Designing a small helical binder for a Rap1a immunity protein domain

A protein surface rich in charged side chains poses a difficult chemical problem. Its groups are already well solvated, so a binder must replace the water it displaces with suitable partners while burying enough nonpolar surface to make association worthwhile. The target here, a Rap1a immunity protein domain-containing protein from Massilia horti, presented such a surface, with acidic and basic residues mingled across helices and loops.

The target sequence, which may represent one domain of the protein, was: MIFGLLVVVGGYAAGAGKTILFPPQLSSTDFVRQWRGAPGFPADWPPRVQGDKAYAEGYLAAVVDLTQGTKWCSPAQMEPGERDDRVIYAVEKSPTNTNAAKALLDQYVARFPCQ

The starting binder, a miniprotein of 66 residues, was: MKITEKRVKRYIRFNIRAIKDKDFSKYIRLDYFFRALRYLLRYYKQNGDEKVFKKYYRKLIAALNS

Predicted starting complex, target first:
């Protein structure tokens, strides 16, 4: 598995309490936690929680952008929001904690194969 | 995209499964409820069909109270 230039850029962005170069790979359990946020309205969340949600949203968008149309195909009759909710629900129900991108991709492939 | 009643039925059925899932915390079940309600409100805004709105809203409330 090759990330190209990832080593140079990692670790020094937001989240100063955890400087992480590699892996860290986001776990599926952590992805879901970040995606859910916290109780109440998002505007009232602590800044860290809002940032974690934004990170999870960007993470999902990247997985979708890289793999849609080749590894799986978006169903024409389902809105992207519902499509993604079904995938995240399936990842959330899985007892296995694994790499988040892999878990998400496996569920997109299983539910929305290209014909 | 215009939301049809068929799409409402499909998405609401999915969300009801999640709302009733006892493996989930109350917070997670409420999150699914509000996602479904927001979608149903979009349907109503596009179509003005009060009968369909009331039908699925009652199902969502019943699921939340189950």
């Amino acid at each position: 598995m090759i990330f190209g230039l990832l080593v140079v850029v990692g670790g020094y962005a937001a989240g100063a309490g955890k400087t992480i170069l590699f892996p860290p790979q986001l776990s599926s359990t952590d992805f879901v936690r970040q995606w859910r946020g916290a109780p109440g309205f998002p505007a009232d969340w602590p800044p860290r929680v809002q940032g974690d949600k934004a990170y999870a949203e960007g993470y999902l968008a990247a997985v979708v952008d890289l793999t849609q149309g080749t590894k799986w195909c978006s169903p024409a009759q389902m809105e992207p929001g519902e499509r993604d909710d079904r995938v995240i629900y399936a990842v959330e129900k899985s007892p296995t904690n694994t790499n988040a991108a892999k878990a998400l991709l496996d569920q997109y492939v299983a539910r929305f194969p290209c014909q | 995209m215009k939301i049809t009643e068929k799409r409402v039925k499909r998405y609401i059925r999915f969300n009801i499964r999640a709302i009733k899932d006892k493996d989930f915390s109350k917070y997670i079940r409420l999150d699914y409820f509000f996602r479904a309600l927001r979608y149903l409100l979009r349907y109503y805004k596009q179509n003005g069909d009060e009968k369909v709105f009331k039908k699925y809203y009652r199902k969502l409330i019943a699921a939340l109270n189950s």

All structures and binding effects described here were computed, and only experiments could confirm them. Each trial made substitutions in the template, meaning the best binder so far, and was judged against it. The first template was the starting design, which the model could not place on the target with confidence.

Trial 1 combined F14I in the binder's first helix with Y39H in its second, and was predicted to diminish binding. Both substitutions reduced the size of a large aromatic side chain. With neither design reliably positioned, no particular contact could be blamed.

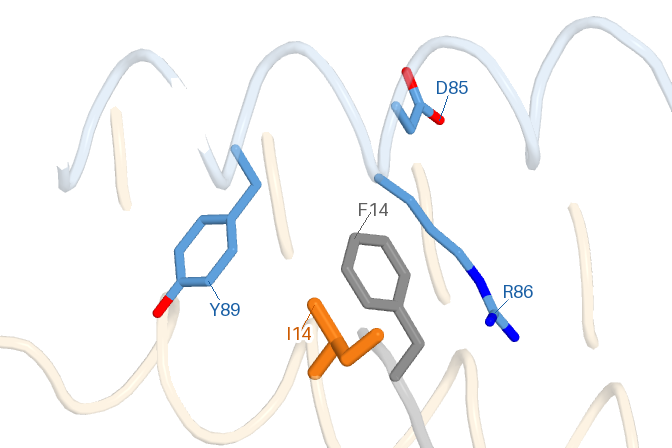
F14I beside target D85, R86 and Y89, with the old side chain in gray, the new one in orange and target residues in blue, as in all the close-ups. In every panel, a dashed line is a polar contact in that particular model; the text counts only contacts that most of the models share.

In trial 2, F24Y and I28K made the binder less likely to bind, by the model. They added a hydroxyl to the loop between the first two helices and a charge to the second helix. Its placement remained uncertain.

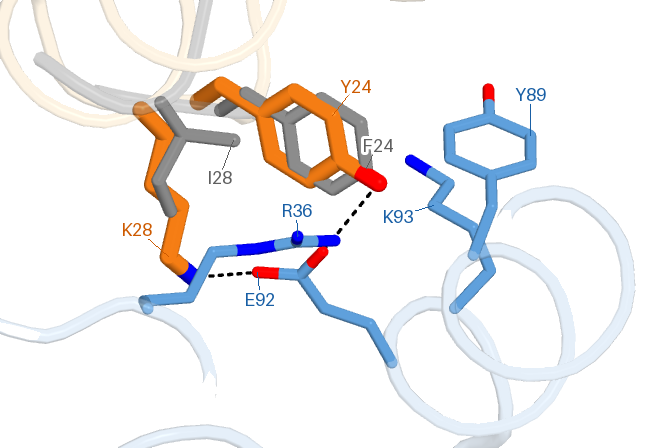
F24Y and I28K with target R36, Y89, E92 and K93.

Trial 3, comprising D21H, F24W and R35D, was disfavored by the calculation. The loop lost an acid and gained a larger ring, while a charge on the second helix was reversed. No dependable complex emerged to explain the result.

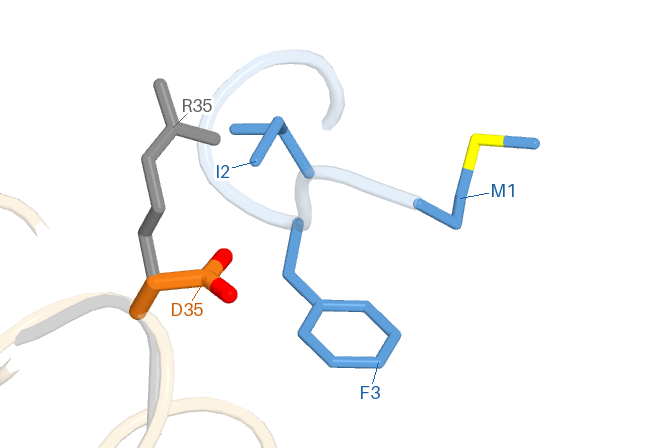
R35D near target M1, I2 and F3, with the old binder laid onto the new pose.

With M1K, Y11R and F24N in trial 4, predicted affinity was lower. Charged or polar groups replaced largely nonpolar ones at the amino terminus, in the first helix and in the loop, without establishing a binding mode.

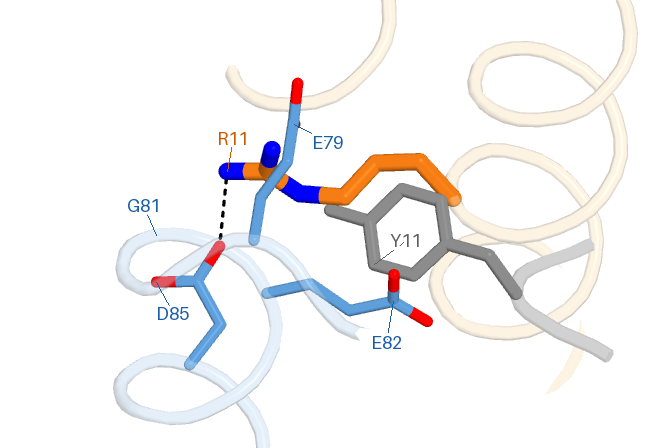
Y11R with target E79, G81, E82 and D85.

The trial 5 variant, F14L with R35Y, was predicted to bind worse. The first helix gave up a ring, and the second gained one at the cost of a positive charge. The interface was still undefined.

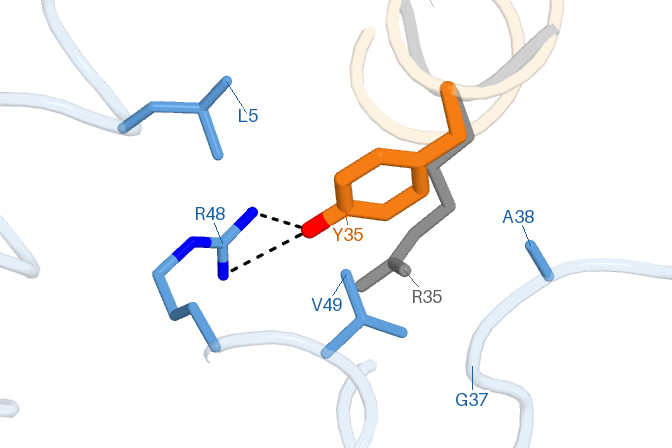
R35Y near target L5, G37, A38, R48 and V49, with the old binder laid onto the new pose.

For trial 6 the substitutions were R17M and F24V, which the calculation disfavored. Removing a charge from the first helix and shrinking the loop's aromatic residue left the binder without a trustworthy position.

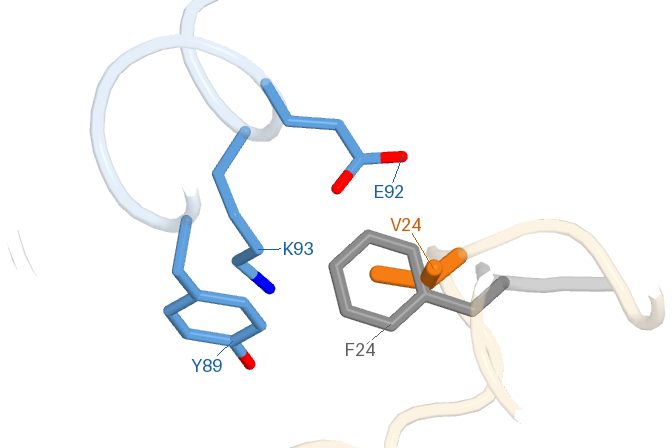
F24V with target Y89, E92 and K93.

Trial 7 introduced Y11F, I19V and F24D, and predicted affinity was lower. Small trims to the first helix accompanied a drastic change from ring to carboxylate in the loop, but there were no reliable contacts to compare.

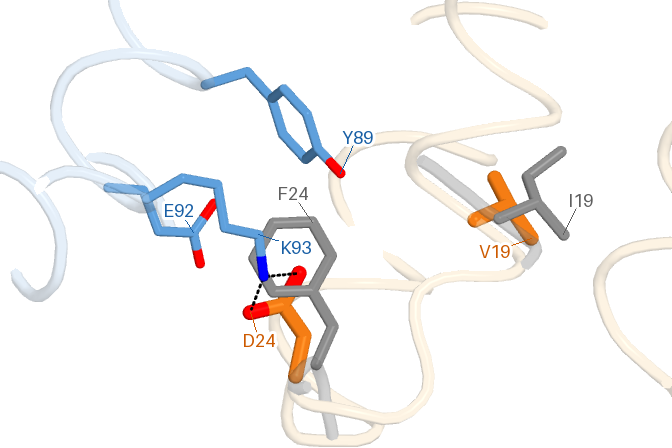
F24D and I19V with target Y89, E92 and K93.

R7S, R17E and I28L, tested in trial 8, were predicted to diminish binding. They made the first helix much less positive and reshaped an aliphatic residue on the second. The model again found no convincing fit.

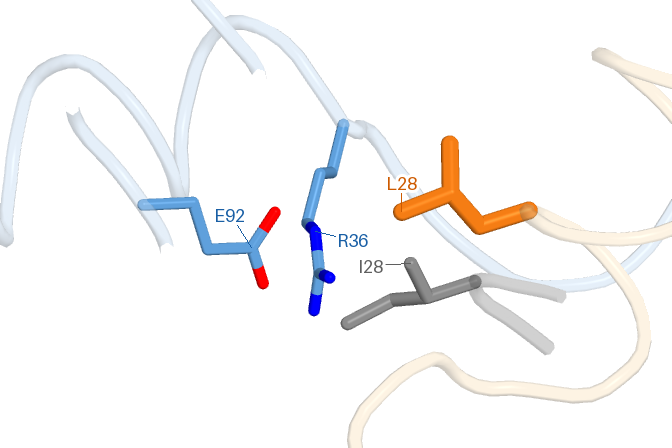
I28L with target R36 and E92.

Trial 9 paired F24D with Y27H, giving a design less likely to bind, by the model. An acid entered the loop and an imidazole replaced a phenol on the second helix. Without a settled orientation, the cause was unclear.

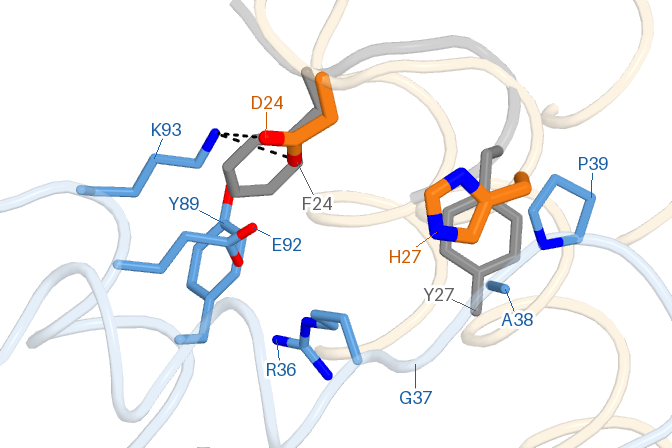
Y27H and F24D with target R36, G37, A38, P39, Y89, E92 and K93.

In trial 10, R17Y, Y32I and R42Y were disfavored by the calculation. Exchanging arginines for tyrosines and a tyrosine for isoleucine made the helices more hydrophobic, yet defined no interface. The starting design remained the template.

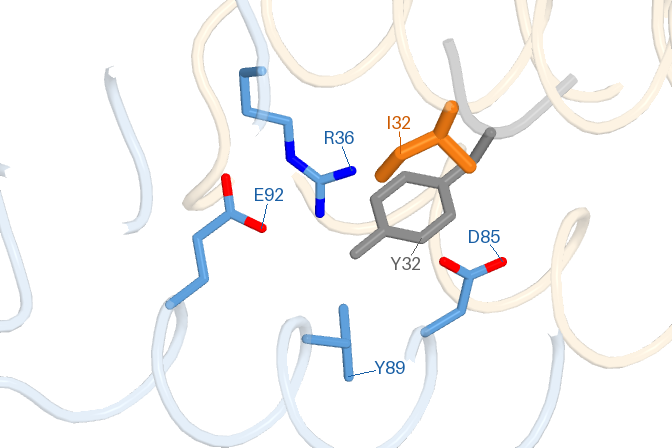
Y32I with target R36, D85, Y89 and E92.

Trial 11 joined N15Y to Y27H, and predicted affinity was far higher. The binder now had a well-defined position. On its first helix, Y15 lay against target D85 and formed a hydrogen bond with it. Tyrosine reaches farther than asparagine and offers both a broad ring and a hydroxyl donor, which suits a carboxylate. On the second helix, H27 rested against the target's loop residues A38 and P39.

These separate footholds plausibly fixed the binder's orientation. Y27H had not been enough in trial 9, but there it came with F24D, so neither of the present substitutions could take sole credit. Both entered the template.

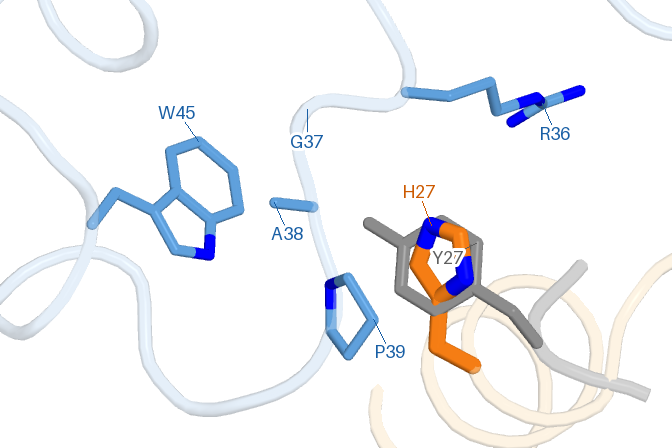
Y27H with target R36, G37, A38, P39 and W45.

The trial 12 design, carrying Y11F, R17K and R35K, was predicted to bind better. Binder R17 had been close to target R86, a pairing of like charges, whereas K17 lay against target Y89. Binder R35 had formed a salt bridge with target D85 but also approached target K53. K35 kept the bridge and the packing on D85 without that unfavorable approach.

F11 packed against target E82 as tyrosine had. Elsewhere, binder Y15 gained contact with E82, and binder Y32 with D85. Since lysine and arginine carry the same charge, the benefit may have come from better placement of that charge. All three substitutions were carried forward.

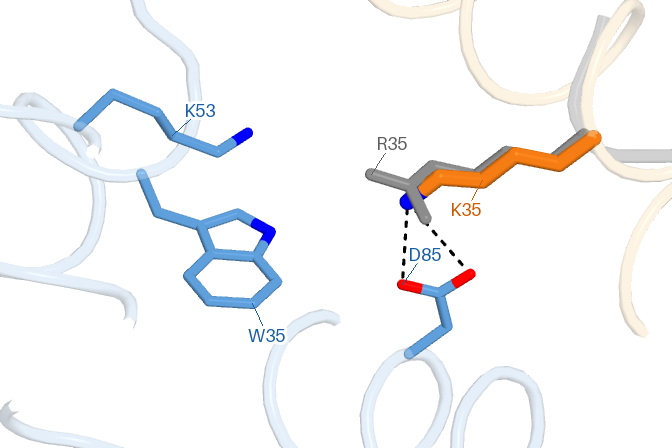
R35K with target W35, K53 and D85.

In trial 13, F11H, K17L and A18L were predicted to boost binding. H11 retained the packing against target E82 and added a hydrogen bond, which an imidazole can donate and a phenyl ring cannot. L17 and L18 both met target Y89, as lysine and alanine had, but presumably gave its ring a fuller nonpolar cover.

Other binder residues adjusted too. D21 came against target Y89, F24 reached target R36, and H27 formed a hydrogen bond to the backbone of target A38, although Y32 lost its contact with D85. The gain could not be divided among the substitutions, and the whole variant became the template.

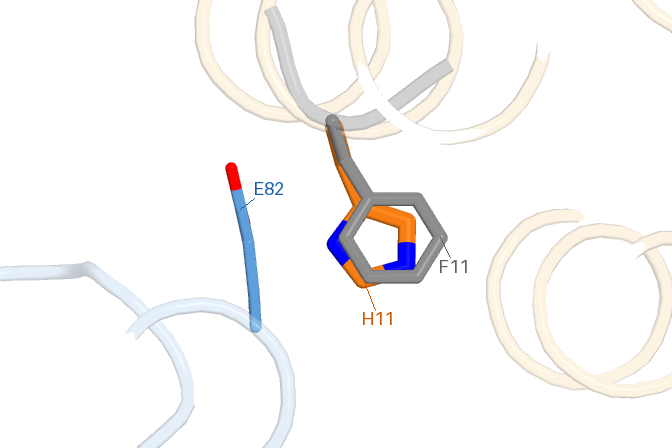
F11H with target E82.

Trial 14 tested M1E with H11F, and the binder was less likely to bind, by the model. Neither residue at position 1 made a lasting contact with the target. F11 still touched target E82 but lost the hydrogen bond, the likeliest reason for the decline. A new salt bridge from binder R10 to E82 evidently did not compensate.

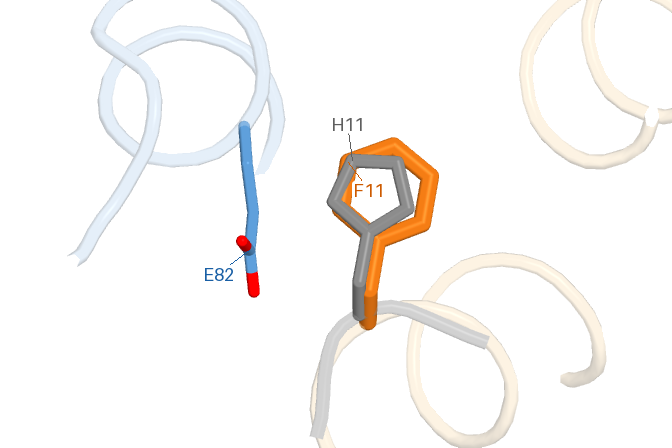
H11F with target E82.

When H11F was combined with I28V in trial 15, predicted affinity was lower. The hydrogen bond to target E82 again gave way to a salt bridge from binder R10. V28 still met target R36, though with a smaller side chain than isoleucine, and binder D21 no longer packed against target Y89. Either substitution could have contributed.

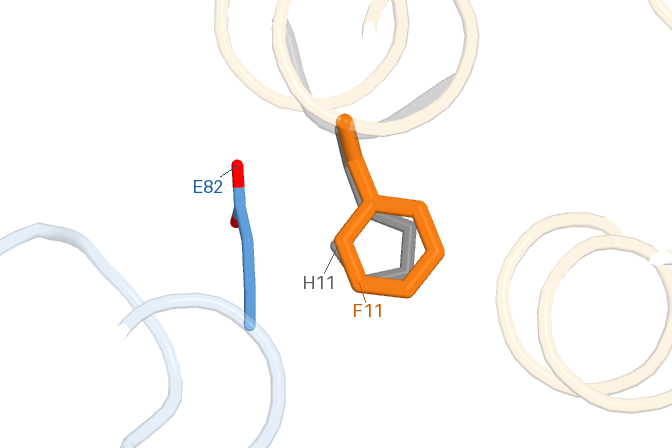
H11F with target E82.

Trial 16 brought together F14M, I28L and K35N, and was strongly disfavored by the calculation. In the template, F14 spanned target E82, D85 and R86, I28 lay against target R36, and K35 paired with D85. The variant could no longer be placed with confidence. Flexible methionine lacks the flat face of phenylalanine, leucine branches differently from isoleucine, and neutral asparagine cannot form a salt bridge. Any of these differences might have mattered.

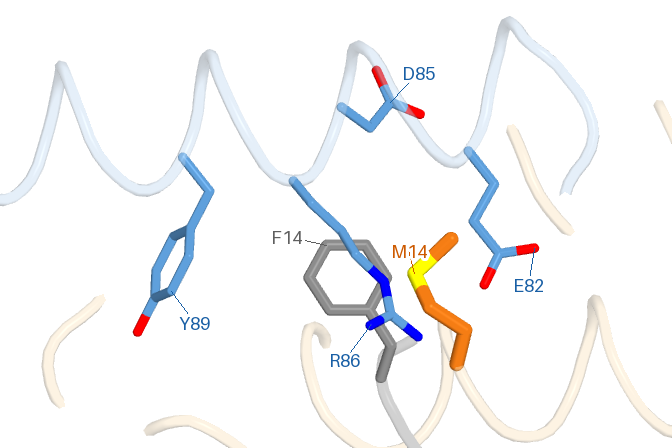
F14M with target E82, D85, R86 and Y89.

With Y15K and F24E in trial 17, the design was predicted to bind far worse. Y15 had covered target E82 and D85 and hydrogen bonded to the latter, while F24 had packed among target R36, Y89 and E92. Here too the defined binding mode disappeared. Lysine might seem a natural partner for acids, but it lacks a ring, and glutamate at position 24 risked repulsion from E92. The result suggested that at least one of these positions needed aromatic packing.

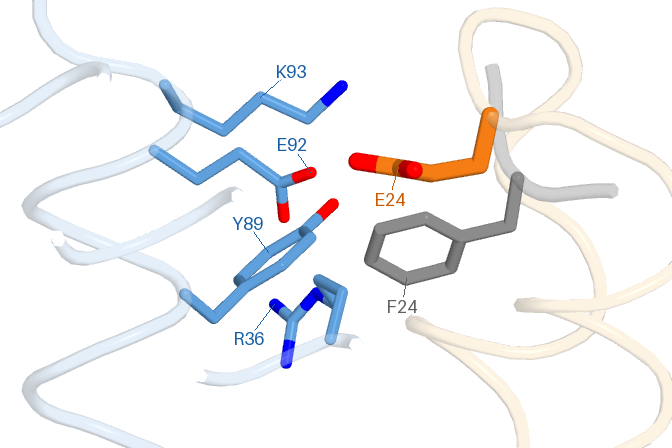
F24E with target R36, Y89, E92 and K93.

Trial 18 comprised H11F, K54E and A62K, which were predicted to diminish binding greatly. F11 kept its packing on target E82 without the hydrogen bond. Positions 54 and 62, on the binder's third helix, had no persistent target contact before or after. The contacts therefore did not explain why this loss exceeded those in trials 14 and 15.

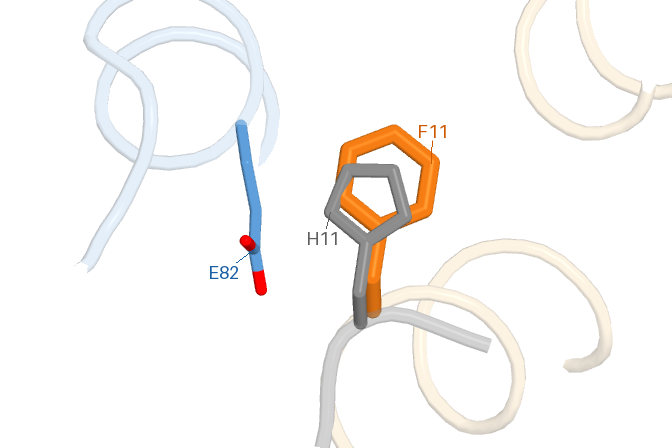
H11F with target E82.

In trial 19, the combination of H11F, I28V and Y44K was disfavored by the calculation. The interface changed as in trial 15: the hydrogen bond to target E82 and the packing of binder D21 on target Y89 were lost, while binder R10 paired with E82. Position 44, on the second helix, made no steady contact as either tyrosine or lysine.

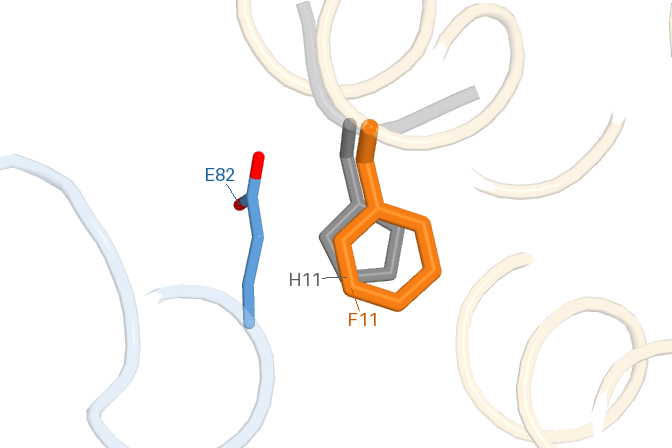
H11F with target E82.

The best design overall was that of trial 13. It differed from the start by Y11H, N15Y, R17L, A18L, Y27H and R35K, had a confidently modelled interface, and was predicted to bind far better.

Its sequence was: MKITEKRVKRHIRFYILLIKDKDFSKHIRLDYFFKALRYLLRYYKQNGDEKVFKKYYRKLIAALNS

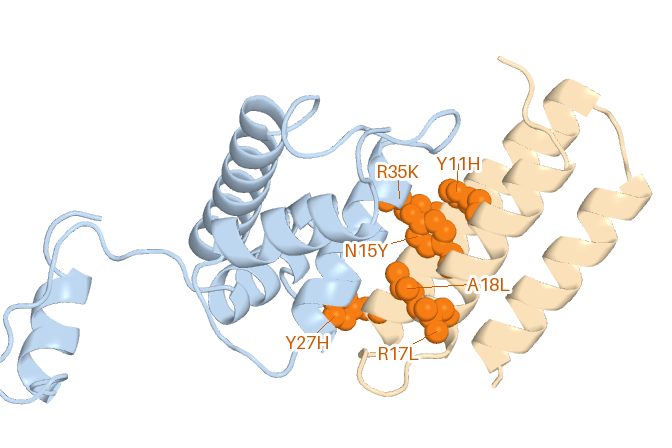
The final complex, with the target in pale blue, the binder in pale orange and side chains that differ from the start as orange spheres.

For this target, the predictions favored a binder that combined packing with well-placed hydrogen bonds along the helix bearing E82, D85, R86 and Y89. At its acidic end, the preferred binder residues were rings able to donate a hydrogen bond, H11 to E82 and Y15 to D85, supported by the flat face of F14 and the positive charge of K35. Around target Y89 they were nonpolar: L17, L18 and the aromatic F24. Binder H27 suited the target loop at A38 and P39, while I28 and Y32 lay against target R36. At the margins, binder R7 and R10 hydrogen bonded to target Q77, D21 and D23 paired with target K93, and Y39 and R42 met target E79, though no trial isolated their value.

The calculations argued against placing binder arginines close to target R86 or K53, and against phenylalanine in place of H11, which fared worse in every combination tried. They also disfavored replacing the rings at positions 15 and 24 with charges, or altering F14, I28 and K35 together. Because the substitutions came in groups, these preferences were better supported as a pattern than at any single position.